The target is a DUF4286 family protein from Novosphingobium sp.

Target sequence: MAKYVMVVPTAPTRGQDDDYNAWYDNVHVGEVCSIPGINSCRRFEAAPDSSPNDPPSPYLAIYEIETDDVDSVVAELSRQAGAGEMNMSPALDLEQARMWVYRQR

Starting binder: SLFRAFLETLDEPQAYIRALYFMGQVASAKKRAVESQNLGEEEKRRRIEEIRKKNQKIYDYIMRKLEEVKRRKAQ

All structures and binding effects here are computational estimates, and none has been tested experimentally.

## Candidate 1

Substituting L to V at position 20 and F to L at position 22, both in the binder's second helix, is predicted to improve binding. L20 rests on target G82, whereas the smaller V20 only grazes S78 and G82. L22 settles against target L94, which F22 hardly reaches. That hydrophobic fit may outweigh the looser contact at 20, though the substitutions are not tested separately. This becomes the baseline.

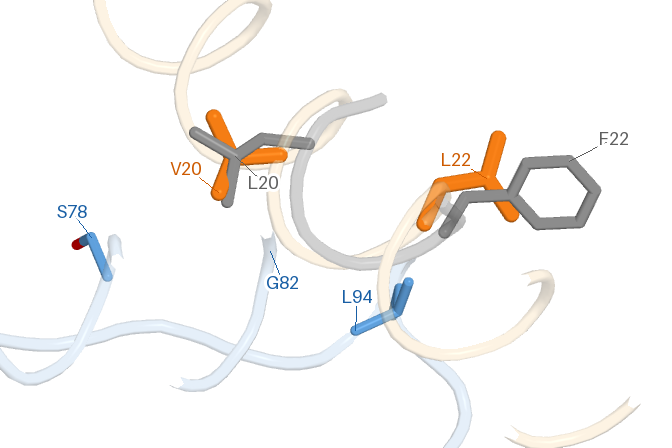
L to V at position 20 and F to L at position 22, with old side chains gray, new ones orange, and target S78, G82 and L94 blue. Each close-up shows one of several predicted models, with close polar atoms joined by dashes; the text goes by what most predictions agree on, which may be fewer bonds.

## Candidate 2

Q to N at position 25 is predicted to destabilize the complex severely. Q25 lies against target M88, S89 and L94 and hydrogen bonds to the backbone of S89 and L92. With N25, no reliable binding arrangement emerges. Asparagine keeps the amide but is one carbon shorter, probably too short to reach that backbone.

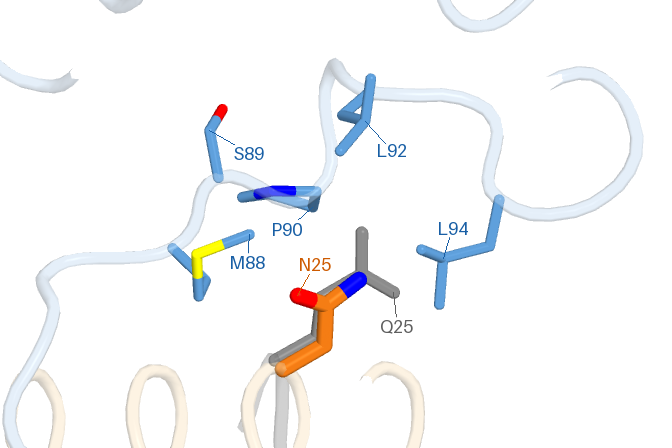
Q to N at position 25, near target M88, S89, L92 and L94.

## Candidate 3

Pairing R to K at position 18 with N to Q at position 55 is predicted to impair binding. Position 18 still only skims target L94 and E95, now also A97. In the third helix, Q55 preserves N55's hydrogen bond to the target G82 backbone and its contact with A83. Binder Y59 even gains contacts, so the interactions don't explain the decline.

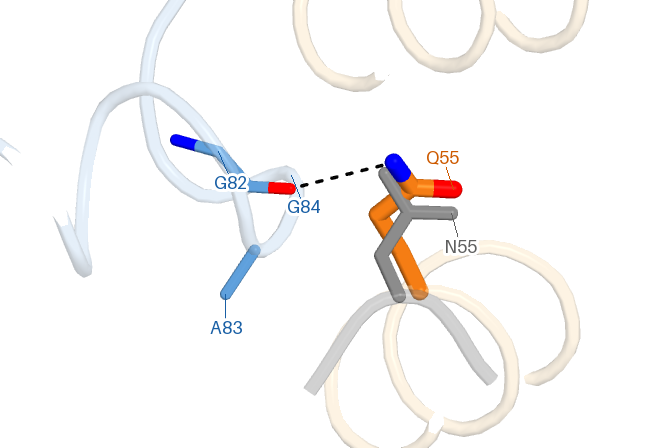
N to Q at position 55, beside target G82, A83 and G84.

## Candidate 4

With Y to H at position 21 and Q to E at position 25, binding is predicted to diminish sharply. The binder can no longer be placed with confidence. In the baseline, Y21 covers target S78, A81 and L94, a surface that the smaller, more polar histidine may fill poorly. Glutamate also lacks Q25's hydrogen bond donor. Either could be responsible.

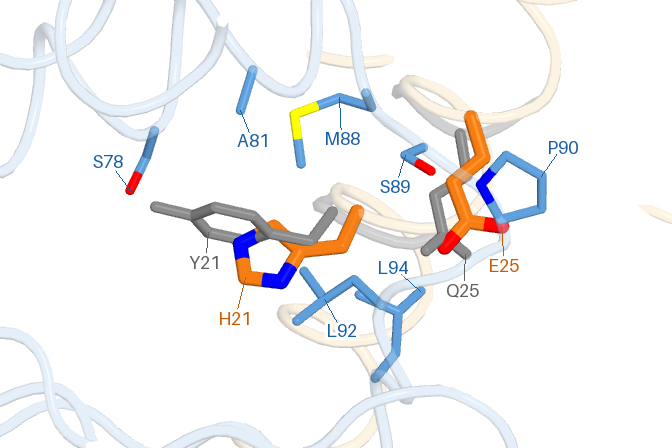
Y to H at position 21 and Q to E at position 25, near target S78, A81, S89 and L94.

## Candidate 5

L to I at position 22 plus K to Y at position 31 is predicted to impair binding greatly. I22 retains only a faint contact with target L94, perhaps because it branches closer to the backbone. Y31 exchanges lysine's hydrogen bond to the target G84 backbone for one to A83, and leans on G84. Binder N55 loses its A83 contact, so the ring may be disturbing its neighbors.

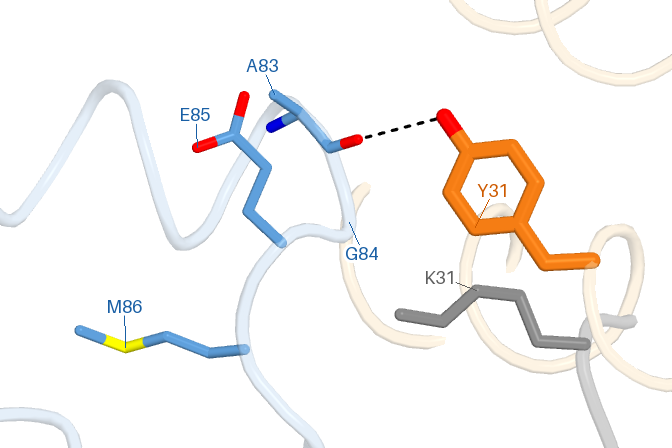
K to Y at position 31, alongside target A83, G84 and E85.

## Candidate 6

Here the substitutions are L to D at position 22, A to E at position 27 and Y to F at position 59. Together they are predicted to destabilize the complex substantially. The binder adopts a different pose. D22 gives up the hydrophobic contact with target L94, and E27 brings negative charge near target E85, a likely repulsion. F59 contacts target A75 and R79 instead of S78 and R79.

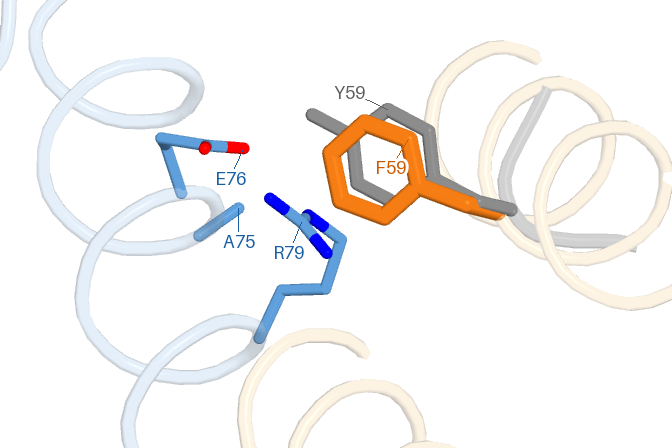
Y to F at position 59 near target A75, E76 and R79, with the old binder overlaid on the new pose.

## Candidate 7

Combining Y to Q at position 21, L to F at position 22 and A to V at position 27 is predicted to diminish binding drastically. No dependable pose is found. Since the starting binder docks with F22, suspicion falls more on removing Y21's ring from target S78, A81 and L94, or on adding bulk near target G84 at position 27.

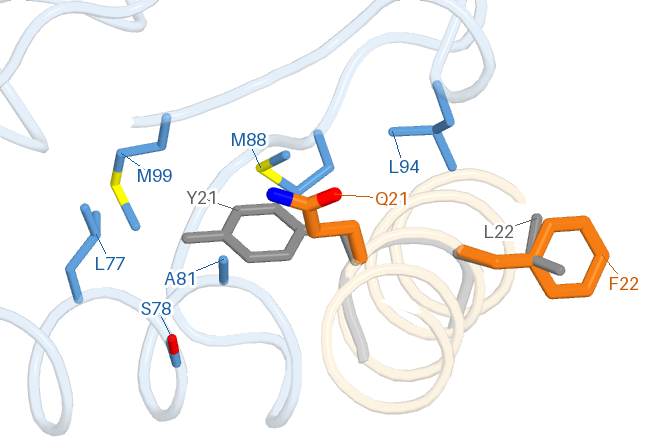
Y to Q at position 21 and L to F at position 22, near target S78, A81 and L94.

## Candidate 8

Y to W at position 21 with Q to P at position 25 is predicted to impair binding severely. Placement is again uncertain. Proline cannot reproduce Q25's bonds to the target backbone and tends to disrupt helices, so this says little about whether tryptophan alone would fit.

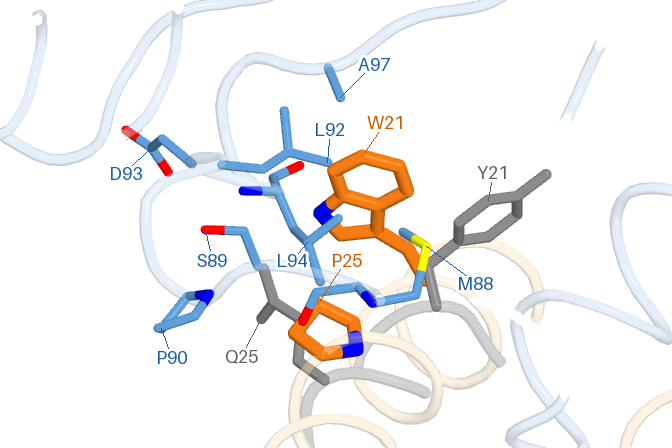
Y to W at position 21 and Q to P at position 25, overlaid on the earlier pose near target S89, L92 and L94.

## Candidate 9

Changing K to M at position 31 and Y to R at position 59 is predicted to destabilize the complex considerably. M31 touches target G84 without lysine's hydrogen bond. R59 keeps contact with target S78 and R79 and hydrogen bonds to S78, but puts positive charge beside R79. Binder N55 loses its hold on G82 and A83, and new contacts from binder Q14 and I17 around target R98 and M99 apparently cannot compensate.

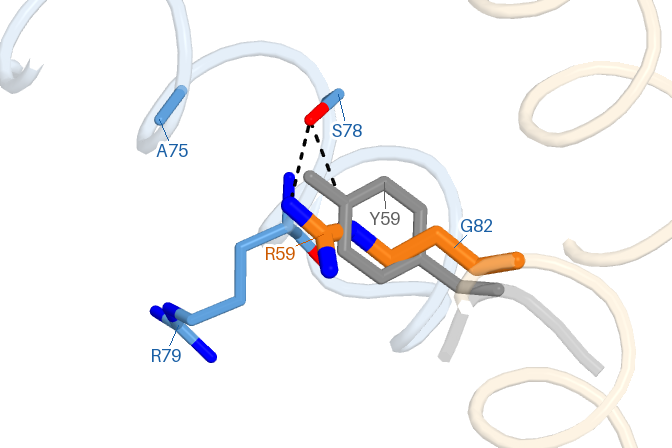
Y to R at position 59, beside target S78 and R79.

## Candidate 10

A to L at position 27 together with Q to E at position 56 is predicted to diminish binding greatly. L27 sits more firmly on target G84 than alanine does. However, E56 loses Q56's hydrogen bond to target R79 and its contacts with R79 and A83, and no salt bridge forms. Binder N55 also lets go of G82 and A83, while binder R18 approaches the like-charged target R98. Leucine may be wedging the surfaces apart, though its role isn't isolated.

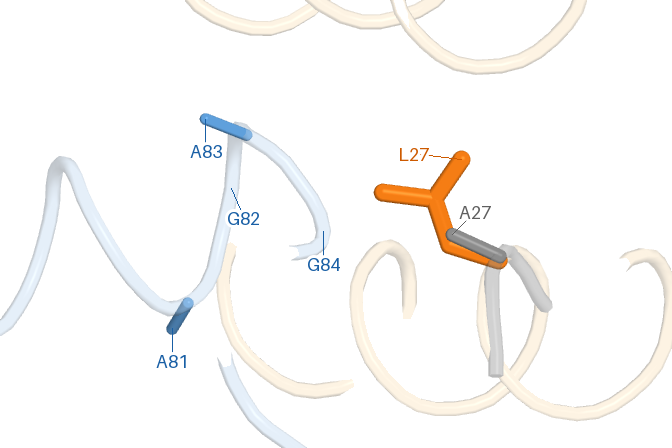
A to L at position 27, next to target G82, A83 and G84.

## Candidate 11

The combination of Y to A at position 16, Q to L at position 56 and K to M at position 73 is predicted to boost binding. Positions 16 and 73 make no lasting target contact before or after. L56 gives up target R79 but stays against A83, whose methyl group is a plausible partner for leucine. Binder R32 also gains a hydrogen bond to target N87. Credit cannot be divided, and all three substitutions enter the baseline.

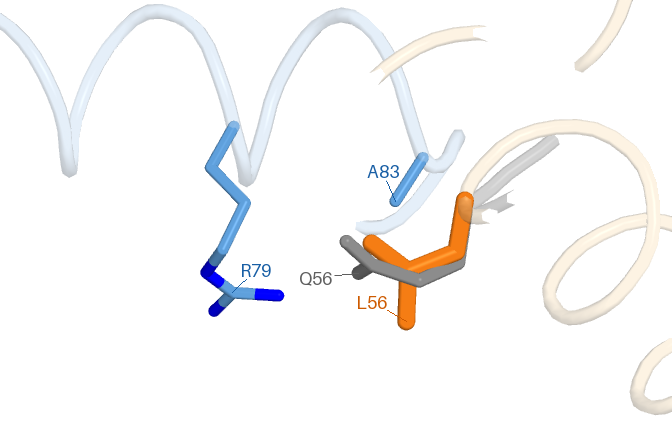
Q to L at position 56, near target R79 and A83.

## Candidate 12

On its own, Q to E at position 25 is predicted to destabilize the complex strongly. E25 contacts target S89 and P90, losing M88, L94 and the backbone hydrogen bonds to S89 and L92. Binder Y21 also slips off S78. Glutamate has the right length, but its carboxylate cannot donate hydrogen bonds, which probably matters here.

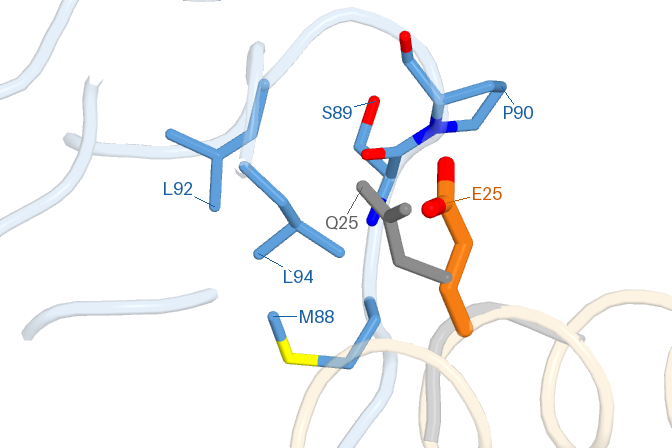
Q to E at position 25, facing target M88, S89, P90, L92 and L94.

## Candidate 13

K to I at position 31 is predicted to stabilize the complex. I31 replaces lysine's backbone hydrogen bond to target G84 with close packing, while binder R52 now contacts G84 and bonds to its backbone. A compact nonpolar side chain may cover the glycine while leaving room for R52. I31 joins the baseline.

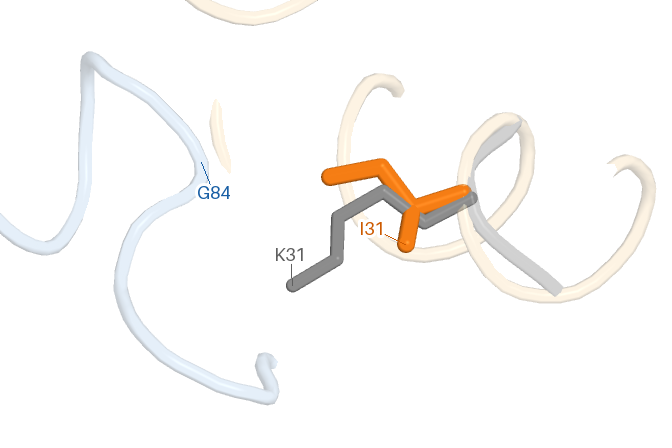
K to I at position 31, against target G84.

## Candidate 14

Swapping Y to D at position 59 is predicted to impair binding profoundly. In the baseline, Y59 lies along target S78 and R79 and hydrogen bonds to the A75 backbone. With D59, no convincing complex forms. Despite the positive R79 nearby, the ring's reach and surface seem more valuable than an opposite charge.

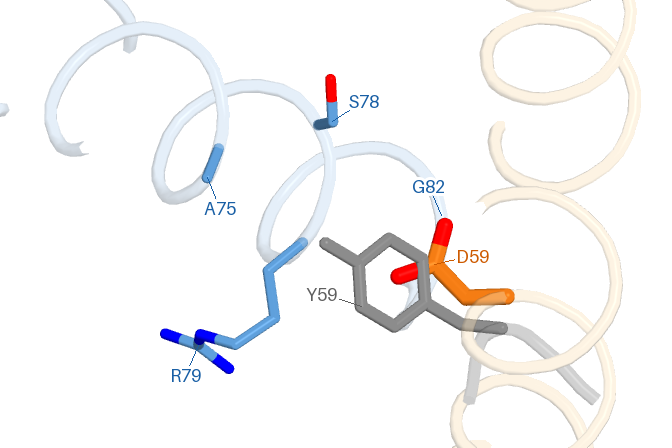
Y to D at position 59, near target A75, S78 and R79.

## Candidate 15

Q to F at position 25 and N to L at position 55 are jointly predicted to diminish binding steeply. The binder has no well-defined position. Neither new side chain can hydrogen bond, so the likely cost is Q25's links to the backbone of target S89 and L92, and N55's link to G82.

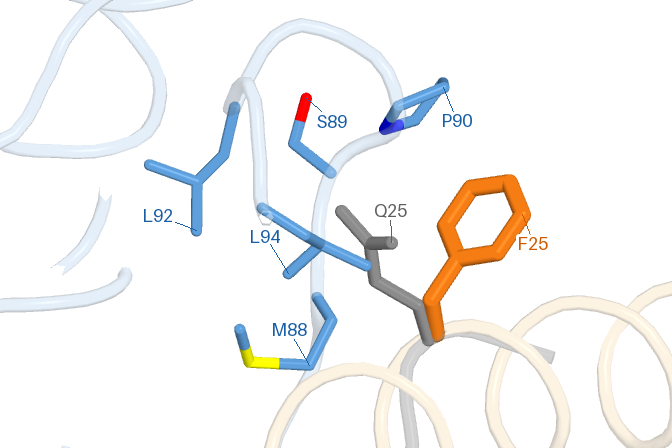
Q to F at position 25, near target M88, S89 and L92.

## Candidate 16

M to L at position 23, N to S at position 55 and I to K at position 58 are predicted to leave binding essentially unchanged. L23 still meets target G82, S55 keeps the G82 hydrogen bond and A83 contact, and position 58 stays clear of the target. Binder Y59 gains contact with G82 but loses its A75 bond, and binder R52 loses E85. The baseline stays.

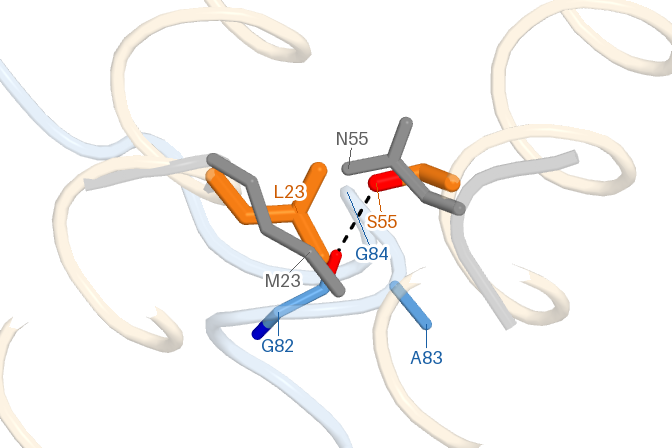
N to S at position 55 and M to L at position 23, near target G82, A83 and G84.

## What the predictions favor

The best design is candidate 13, which also carries the substitutions of candidates 1 and 11. It has a confidently modeled interface and is predicted to bind far better than the starting binder.

Final binder: SLFRAFLETLDEPQAAIRAVYLMGQVASAKIRAVESQNLGEEEKRRRIEEIRKKNLKIYDYIMRKLEEVKRRMAQ

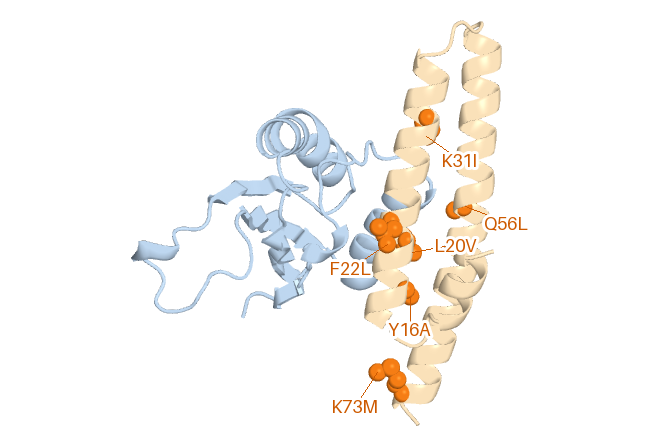
The final complex, with the target pale blue, the binder pale orange, and side chains that differ from the start as orange spheres.

The predictions favor a binder that hydrogen bonds to exposed backbone along the target's G82 to L92 stretch and covers the nearby nonpolar surface. The clearest requirement is glutamine at binder position 25, with both the reach and the donor to engage target S89 and L92. Tyrosine is favored at 59, along target A75, S78 and R79. It also looks worth keeping at 21, over S78, A81 and L94, though that position is never changed alone.

Moderately sized hydrophobic residues suit the surroundings: I31 on target G84 and, with less direct evidence, L22 on L94 and L56 on A83. Binder position 55 appears to want a small polar residue, asparagine or serine, for the G82 backbone. Binder S28, R32 and R52 add hydrogen bonds but are never varied.

Avoid shortening or charging Q25, or replacing Y59 with aspartate. Combined substitutions also suggest caution with a ring at 31, an acid at 22 or 56, and anything larger than alanine at 27, particularly a negative charge near target E85.